A minibinder for adenosylmethionine decarboxylase

The target is adenosylmethionine decarboxylase: MFGPHLILDLYGCRKDKLRDKSYIKEFLEYLPNELGLTKISEAVVNYYKTPTPGISGFILISESHITVHTFIEEGYAAIDIFSCKEFDADLATKIISETFEPKKLERKLLNRGVHYPMSLRKAIQRNLRERVTYVVK

The starting design is an 86-residue minibinder: GKLVVFVIYNDDDDDDDDEFVTIFKGKDPDEIAKDVEAFIKRAKRRAKKSKKGRRRYRSMRFVIFAPGSRKPVERLPDEALAFVKQ

This is the structural model for those sequences.
Amino acid sequence: MFGPHLILDLYGCRKDKLRDKSYIKEFLEYLPNELGLTKISEAVVNYYKTPTPGISGFILISESHITVHTFIEEGYAAIDIFSCKEFDADLATKIISETFEPKKLERKLLNRGVHYPMSLRKAIQRNLRERVTYVVK
Amino acid sequence: GKLVVFVIYNDDDDDDDDEFVTIFKGKDPDEIAKDVEAFIKRAKRRAKKSKKGRRRYRSMRFVIFAPGSRKPVERLPDEALAFVKQ
């Protein structure tokens, strides 16, 4: 397996947090350290107005990324953490909820690159099993 | 610091692996306990009324961060209320 991908949808966030560019940049800069992930870029954060006002930002970490997209008037934020290293998803959820203060959130944790790196023989065997039993919960 | 409680459950109407998270947080554990208790009672009531409610309740777990803690504890609904009051 290559690594985990945590996907978060935040509802009912504090709008003052969702519109604060510097706050979101700081969040992207510090979250990797809190999760034991290695930054390889500065955070990039931009306002957008169309189709609805928001902020989009990301930071690169070793072999992956963290992204944030806010929809200020809707009180909604979409956040991704994709990493080749394991990280504590519950801790990530806590930090993110403290940052944006959603009333409710949804999350999904995916295992990306299930066959990477894998020998040809093992990849063939896994593909046969996954055709019959593929369900991620 | 604040007490933070995640209530995590699945909506399994459609093979979707999405987890729903309801958040209770605050400095007063008695207020958090009231909110948690009300949530559990509602969930138990829905579980008695439908297969959807029963599946949701079976998936339900509580992830609890004590004030200032980075290490959560996980509890099932019946145990979570007692833990929150500590």

The site pairs a helix with an exposed strand edge. The binder's second strand hydrogen-bonds to the backbone of target Leu105 and Arg107, while its sheet covers the target helix around Asp90, Thr93 and Lys94, and a loop reaches target Glu34. All structures and binding outcomes here are computed by a structure prediction model, not measured. Each variant is made from, and compared with, the best design so far, called the baseline.

The first variant is F6Q/E19N/F20D/V21F. Binder Phe6, on the first strand, rests against target Thr93 and Lys94. On the second strand, Glu19 forms a salt bridge with target Arg107, Phe20 meets Glu106, and Val21 lies against Leu105 and Arg107. Predicted binding is reduced, and the starting design stays. The model cannot place this variant reliably, so no individual change can be blamed.

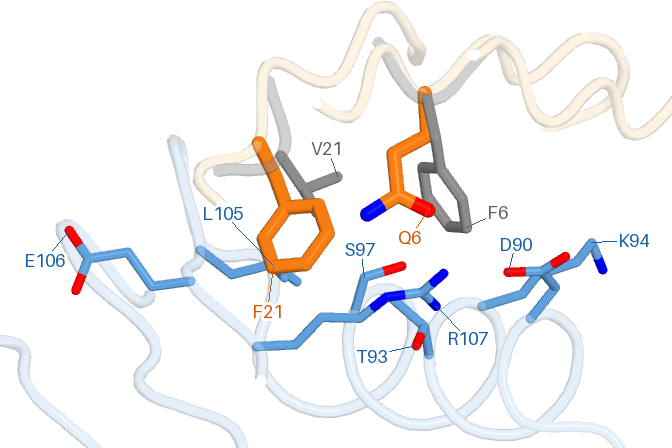
F6Q and V21F laid onto the starting pose near target Thr93, Lys94, Leu105 and Arg107, with old side chains gray, new ones orange and target residues blue. Only one of the repeated predictions is pictured each time, with dashes for its possible hydrogen bonds; the discussion ignores those that don't recur across predictions.

K25L changes a second-strand lysine that only grazes target Ser97 and Glu101. It is predicted to strengthen binding and becomes the baseline. Leucine settles against both residues, while binder Ile23 gains contact with target Pro102 and Lys104, and binder Phe65 with Leu91. A compact nonpolar side chain probably fits the end of the helix better than a flexible, charged one.

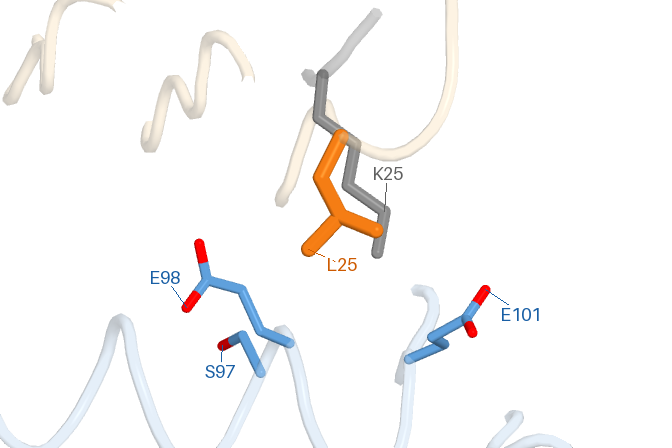
K25L beside target Ser97, Glu98 and Glu101.

P72N replaces a binder loop proline in marginal contact with target Asp88 and Asp90. The variant ranks far lower and is dropped. No dependable binding arrangement emerges. Such light contacts do not explain the loss, though asparagine may favor a different loop shape.

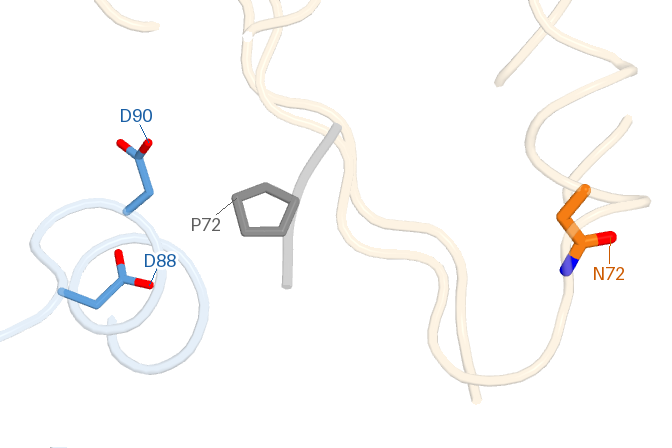
P72N laid onto the baseline pose near target Asp88 and Asp90.

F6Q, now alone, removes the binder ring lying against target Thr93 and Lys94. Predicted binding is essentially unchanged, and Phe6 stays. Glutamine still touches Thr93 and hydrogen-bonds to the backbone of target Asp90, perhaps offsetting the lost ring. The first variant's decline therefore probably involves its second-strand changes.

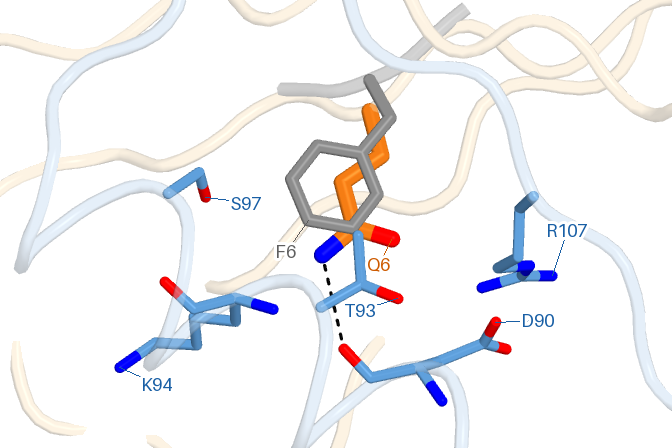
F6Q with target Asp90, Thr93 and Lys94.

F65M changes the binder's third strand, where phenylalanine covers target Asp90, Leu91 and Lys94. This is expected to be a much weaker binder and is set aside. The model finds no convincing placement for it. Methionine is also hydrophobic, so the ring's broad, rigid shape may be what suits this helix surface.

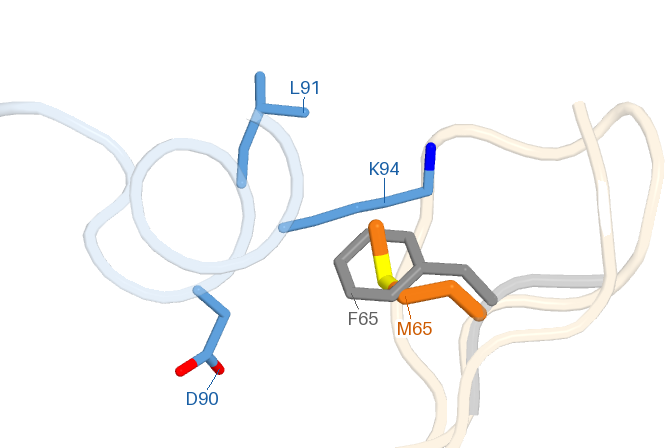
F65M with target Asp90, Leu91 and Lys94.

In L25K/R58E/P72A/R75L, the binder gives up Leu25, which meets target Ser97 and Glu101, along with the peripheral Pro72 and two arginines lacking steady target contacts. The variant ranks lower and is not kept. Lys25 hydrogen-bonds to the Ser97 backbone, but binder Ile23 loses target Pro102 and Lys104. Reversing the earlier gain is a plausible cause, although the other changes may contribute.

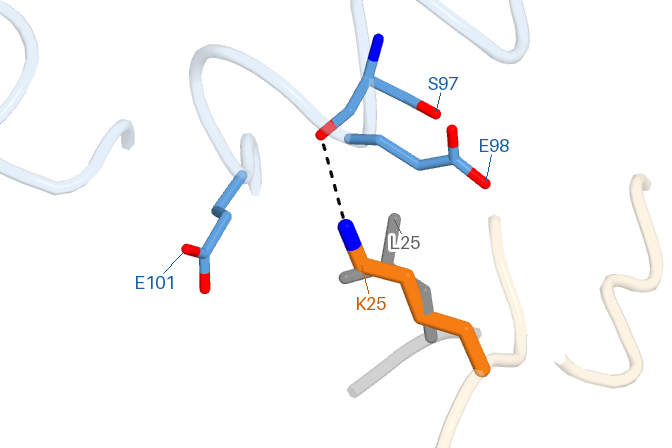
L25K beside target Ser97, Glu98 and Glu101.

V21I adds a carbon to the binder valine that pairs with the backbone of target Leu105 and touches Leu105 and Arg107. Predicted binding is greatly improved, and the change is carried forward. Isoleucine keeps those contacts, and binder Ile23 gains a backbone hydrogen bond to target Lys103. The larger side chain may fill the space better and help the paired strands close further along their length.

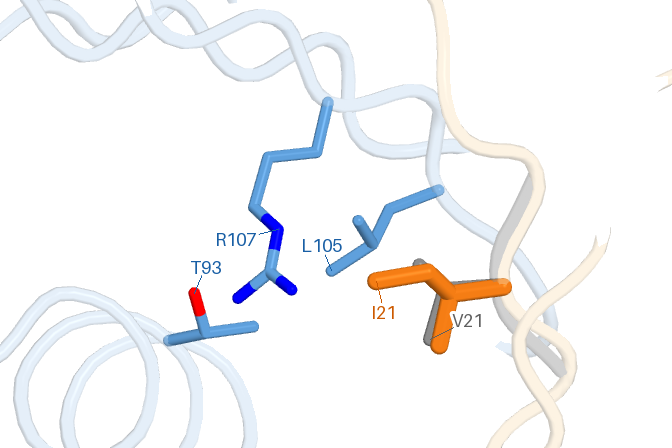
V21I among target Thr93, Leu105 and Arg107.

D18N/E19K/T22Q/I23T runs along the same binder edge. Asp18 and Glu19 form salt bridges with target Lys108 and Arg107, Thr22 brushes Lys103 and Lys104, and Ile23 nestles against Pro102, Lys104 and Leu105. The set is predicted to weaken binding, so the baseline holds. New hydrogen bonds reach target Glu106, Pro102 and Lys103, but apparently do not repay the lost salt bridges and nonpolar contact.

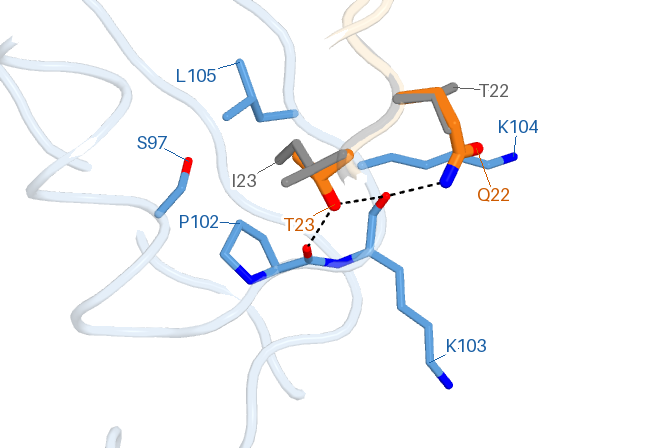
I23T and T22Q along target Pro102, Lys103, Lys104 and Leu105.

F6L/I23V shrinks two binder side chains: Phe6, against target Thr93, Lys94 and Ser97, and Ile23, against Pro102, Lys104 and Leu105. The pair ranks higher and is adopted. Leu6 touches Thr93, while Val23 meets Ser97 and keeps the backbone bond to target Lys103. Binder Lys2 gains a salt bridge with target Glu101, and the backbone of binder Ser69 bonds to Lys94. Smaller nonpolar groups may let the sheet seat better, though neither change is isolated.

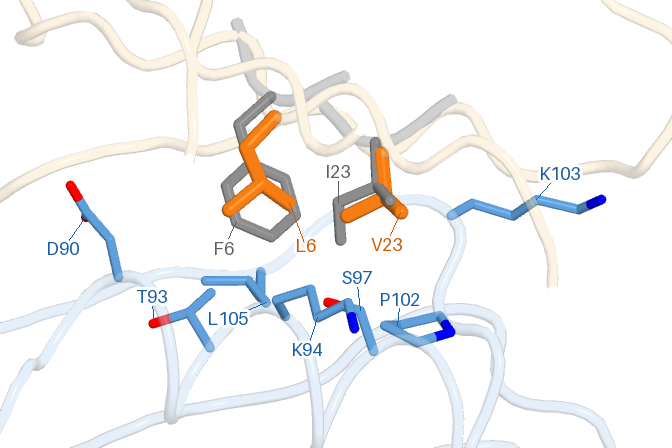
I23V and F6L with target Thr93, Ser97, Pro102 and Lys103.

E19Y replaces the binder glutamate that engages target Arg107 through backbone, side-chain contact and charge. Predicted binding is sharply reduced, and Glu19 stays. With tyrosine only the backbone pairing survives, which suggests that the carboxylate's attraction to arginine is an important part of the interface.

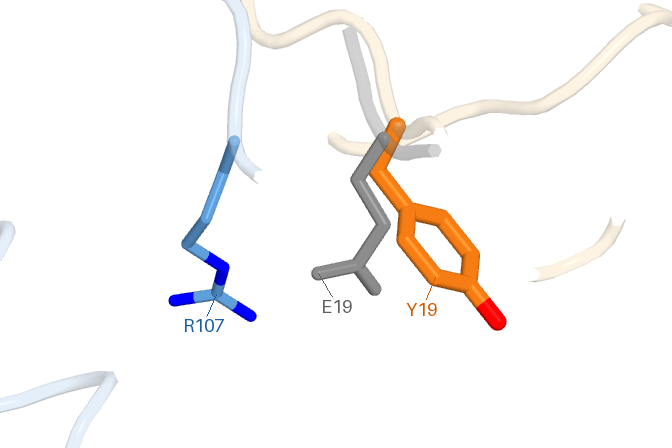
E19Y opposite target Arg107.

F65E/R70Y removes the binder ring over target Asp90, Leu91 and Lys94, and the loop arginine that touches Leu91 and holds target Glu34 by both side chain and backbone. The variant ranks far lower and is discarded. Glu65 reaches only Lys94, and Tyr70 finds no lasting partner. Lost helix coverage and the lost salt bridge could both be responsible.

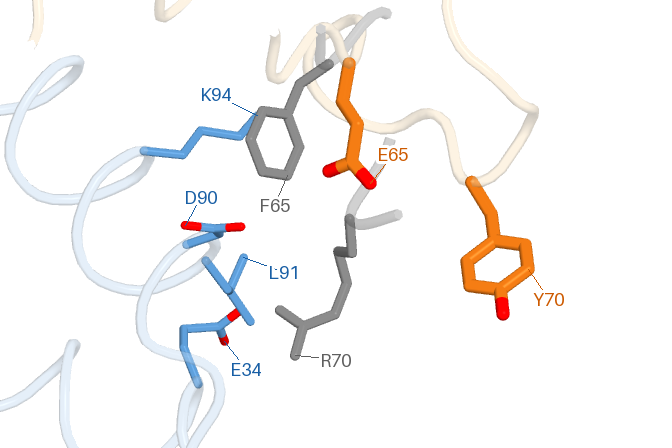
F65E and R70Y with target Glu34, Asp90, Leu91 and Lys94.

F20H exchanges the second-strand ring next to target Glu106 for a smaller, more polar one. Predicted binding is about the same, and the baseline stands. Histidine makes the same contact, so this position seems not to need a large hydrophobic group.

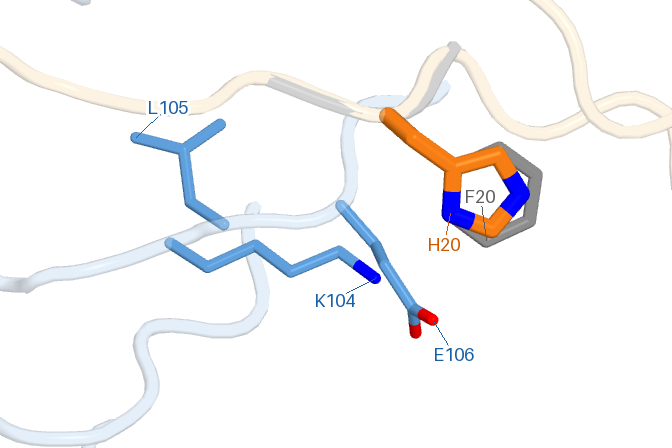
F20H near target Lys104, Leu105 and Glu106.

V4R/S69L changes binder Val4, a first-strand residue against target Lys94 and Glu98, and Ser69, whose backbone bonds to Lys94. By the model, this variant is far less likely to bind, and it is dropped. Arg4 forms a salt bridge with Glu98, but Leu69 disengages, and the Glu101 salt bridge and backbone bonds to target Lys103 and Glu34 disappear. The new charge pair seems to come at the expense of overall fit.

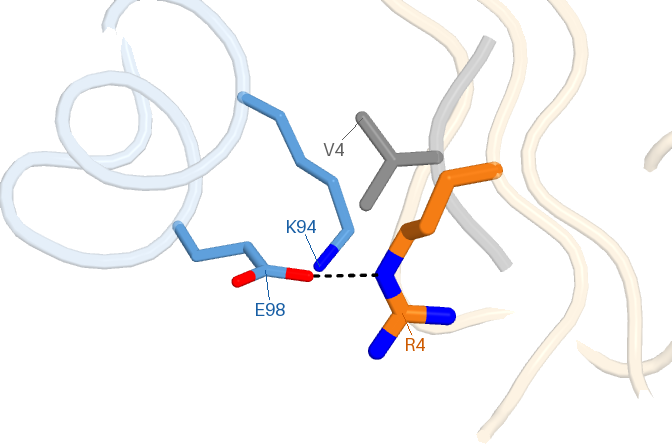
V4R with target Lys94 and Glu98.

D18L/F20K/P29R/E74R alters binder Asp18, a loop residue paired with target Lys108, and Phe20, beside Glu106. Pro29 in the binder's first helix and Glu74 on its fourth strand have no steady target partners. The result is expected to be a stronger binder and becomes the baseline. Leu18 lies against Glu106 and Lys108, binder Asp15 takes over the Lys108 salt bridge, Arg74 pairs with target Asp90, and Lys20 and Arg29 make little or no contact. Better charge matching and added nonpolar contact may both help.

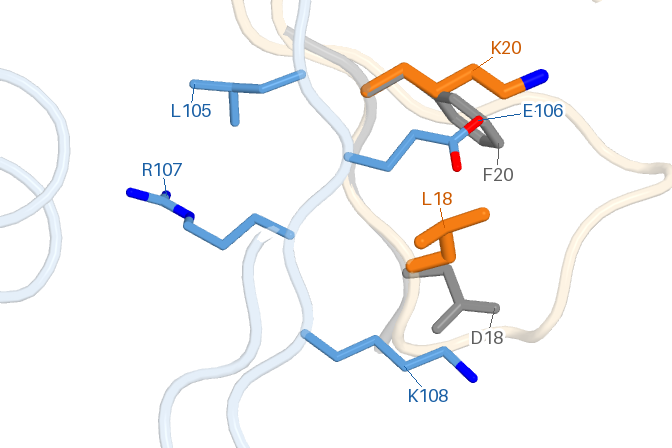
D18L and F20K along target Glu106, Arg107 and Lys108.

L6Q puts an amide in place of the binder leucine touching target Thr93. It ranks lower, and Leu6 stays. Glutamine again contacts Thr93 and the backbone of target Asp90. Since it earlier matches phenylalanine, leucine may suit this spot better than either, although the surrounding designs differ.

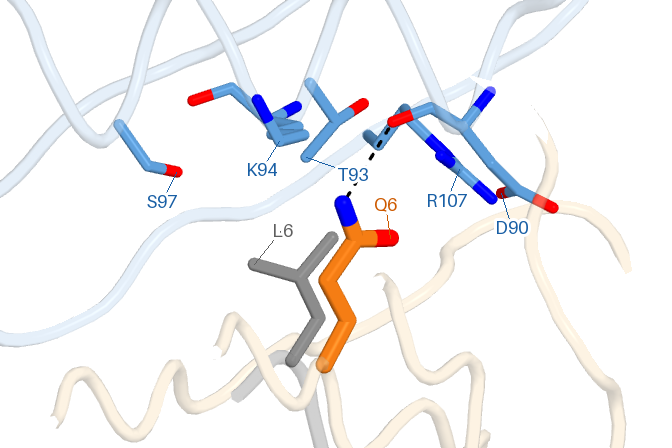
L6Q with target Asp90, Thr93 and Lys94.

V63D introduces an acid where a third-strand valine meets target Asp90. Predicted binding is roughly unchanged, and valine is retained. Binder Asp63 sits close to the like charge of Asp90, while binder Lys71 gains a salt bridge with target Asp88, which may compensate.

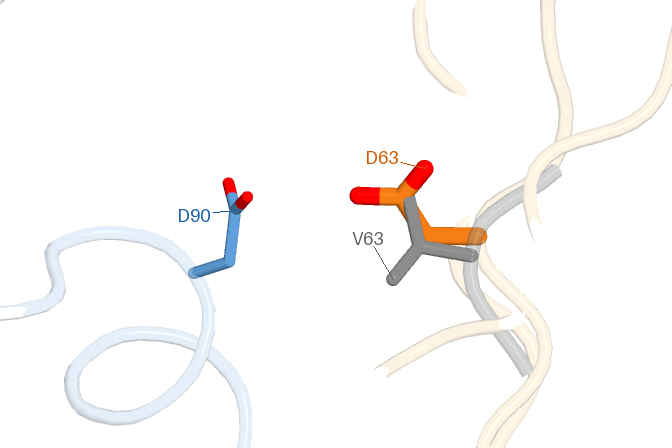
V63D beside target Asp90.

K2H/E19Q/L25D/F65Y spans the interface. Binder Lys2 and Leu25 engage target Glu101, Glu19 pairs with Arg107, and Phe65 covers the target helix. The combination is predicted to weaken binding greatly and is not kept. Gln19 and Tyr65 hydrogen-bond to Arg107 and the Leu91 backbone respectively, but the salt bridges at positions 2 and 19 vanish, and Asp25 scarcely reaches the target. Backbone pairing with target Lys103 also goes, so several losses probably add up.

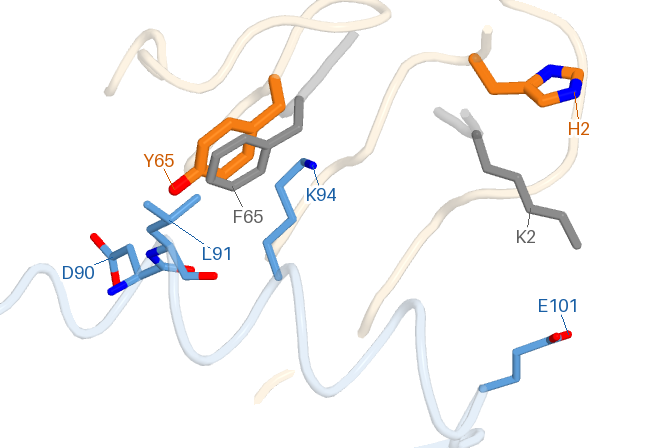
F65Y and K2H with target Leu91, Lys94 and Glu101.

V23N/L25A changes binder Val23, against target Ser97 and Pro102, and Leu25, against Glu101. Predicted binding is reduced, leaving the baseline in place. Asn23 hydrogen-bonds to Ser97 but no longer pairs with the backbone of target Lys103, and Ala25 falls out of contact. This end of the strand appears to benefit from nonpolar bulk.

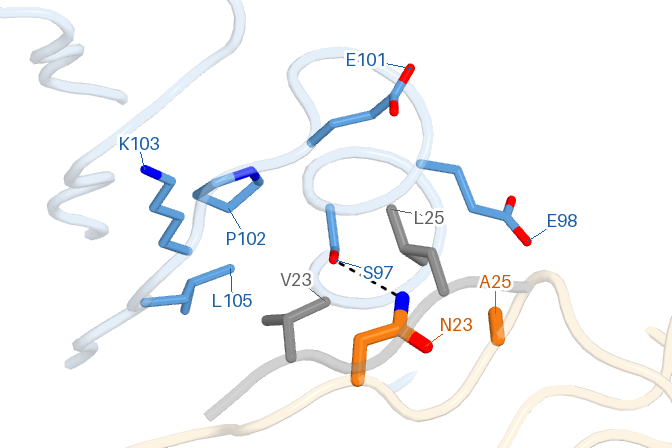
V23N and L25A near target Ser97, Glu101, Pro102 and Lys103.

V4P replaces the binder valine lying against target Lys94 and Glu98. The variant ranks lower and is set aside. Proline keeps only Lys94, and binder Val23 loses its backbone bond to target Lys103. Lacking an amide hydrogen, proline may distort the first strand and its neighbor.

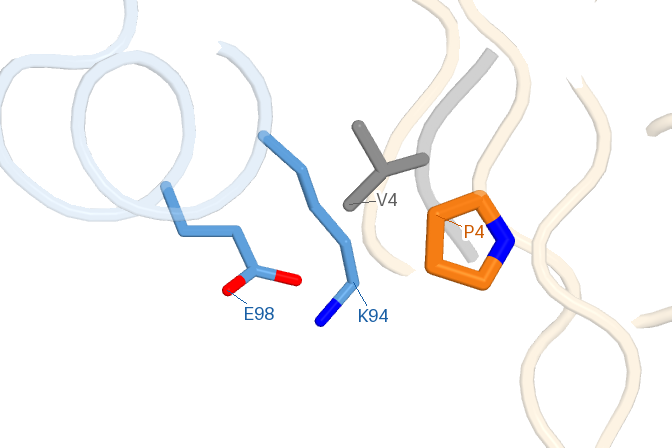
V4P with target Lys94 and Glu98.

The best design overall carries F6L/D18L/F20K/V21I/I23V/K25L/P29R/E74R and is predicted to bind far more strongly than the start: GKLVVLVIYNDDDDDDDLEKITVFLGKDRDEIAKDVEAFIKRAKRRAKKSKKGRRRYRSMRFVIFAPGSRKPVRRLPDEALAFVKQ

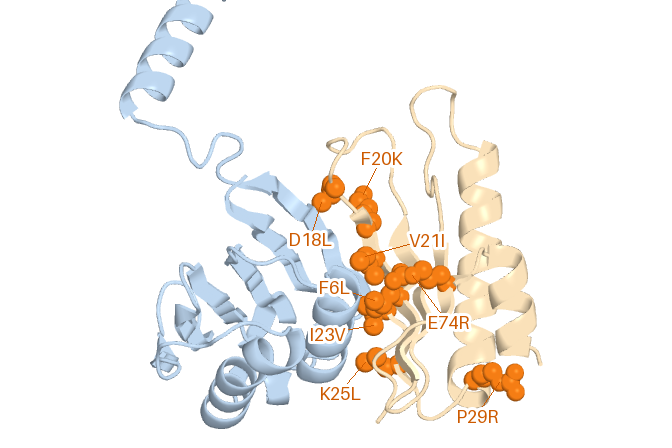
The final complex, with the target pale blue, the binder pale orange and side chains that differ from the start as orange spheres.

The predictions favor a binder that pairs its strand with the target backbone at Lys103, Leu105 and Arg107 and lines the interface with medium-sized nonpolar side chains. Binder Ile21 and Leu25 have the clearest support, since each helps as a single change. Leu6 and Val23 help as a pair, and valine is preferred to proline at position 4. Glutamate at 19, facing target Arg107, and phenylalanine at 65, over the target helix, are both costly to replace. Salt bridges from binder Lys2, Asp15, Arg70 and Arg74 to target Glu101, Lys108, Glu34 and Asp90, respectively, surround this core, though none is tested alone. Binder positions 20 and 63 tolerate polar replacements.

The predictions disfavor asparagine in place of binder Pro72, and combinations that trade nonpolar contacts or established salt bridges for side-chain hydrogen bonds. Loss of the backbone pairing with target Lys103 recurs among lower-ranked variants, so a new contact is best judged by whether the rest of the interface stays seated.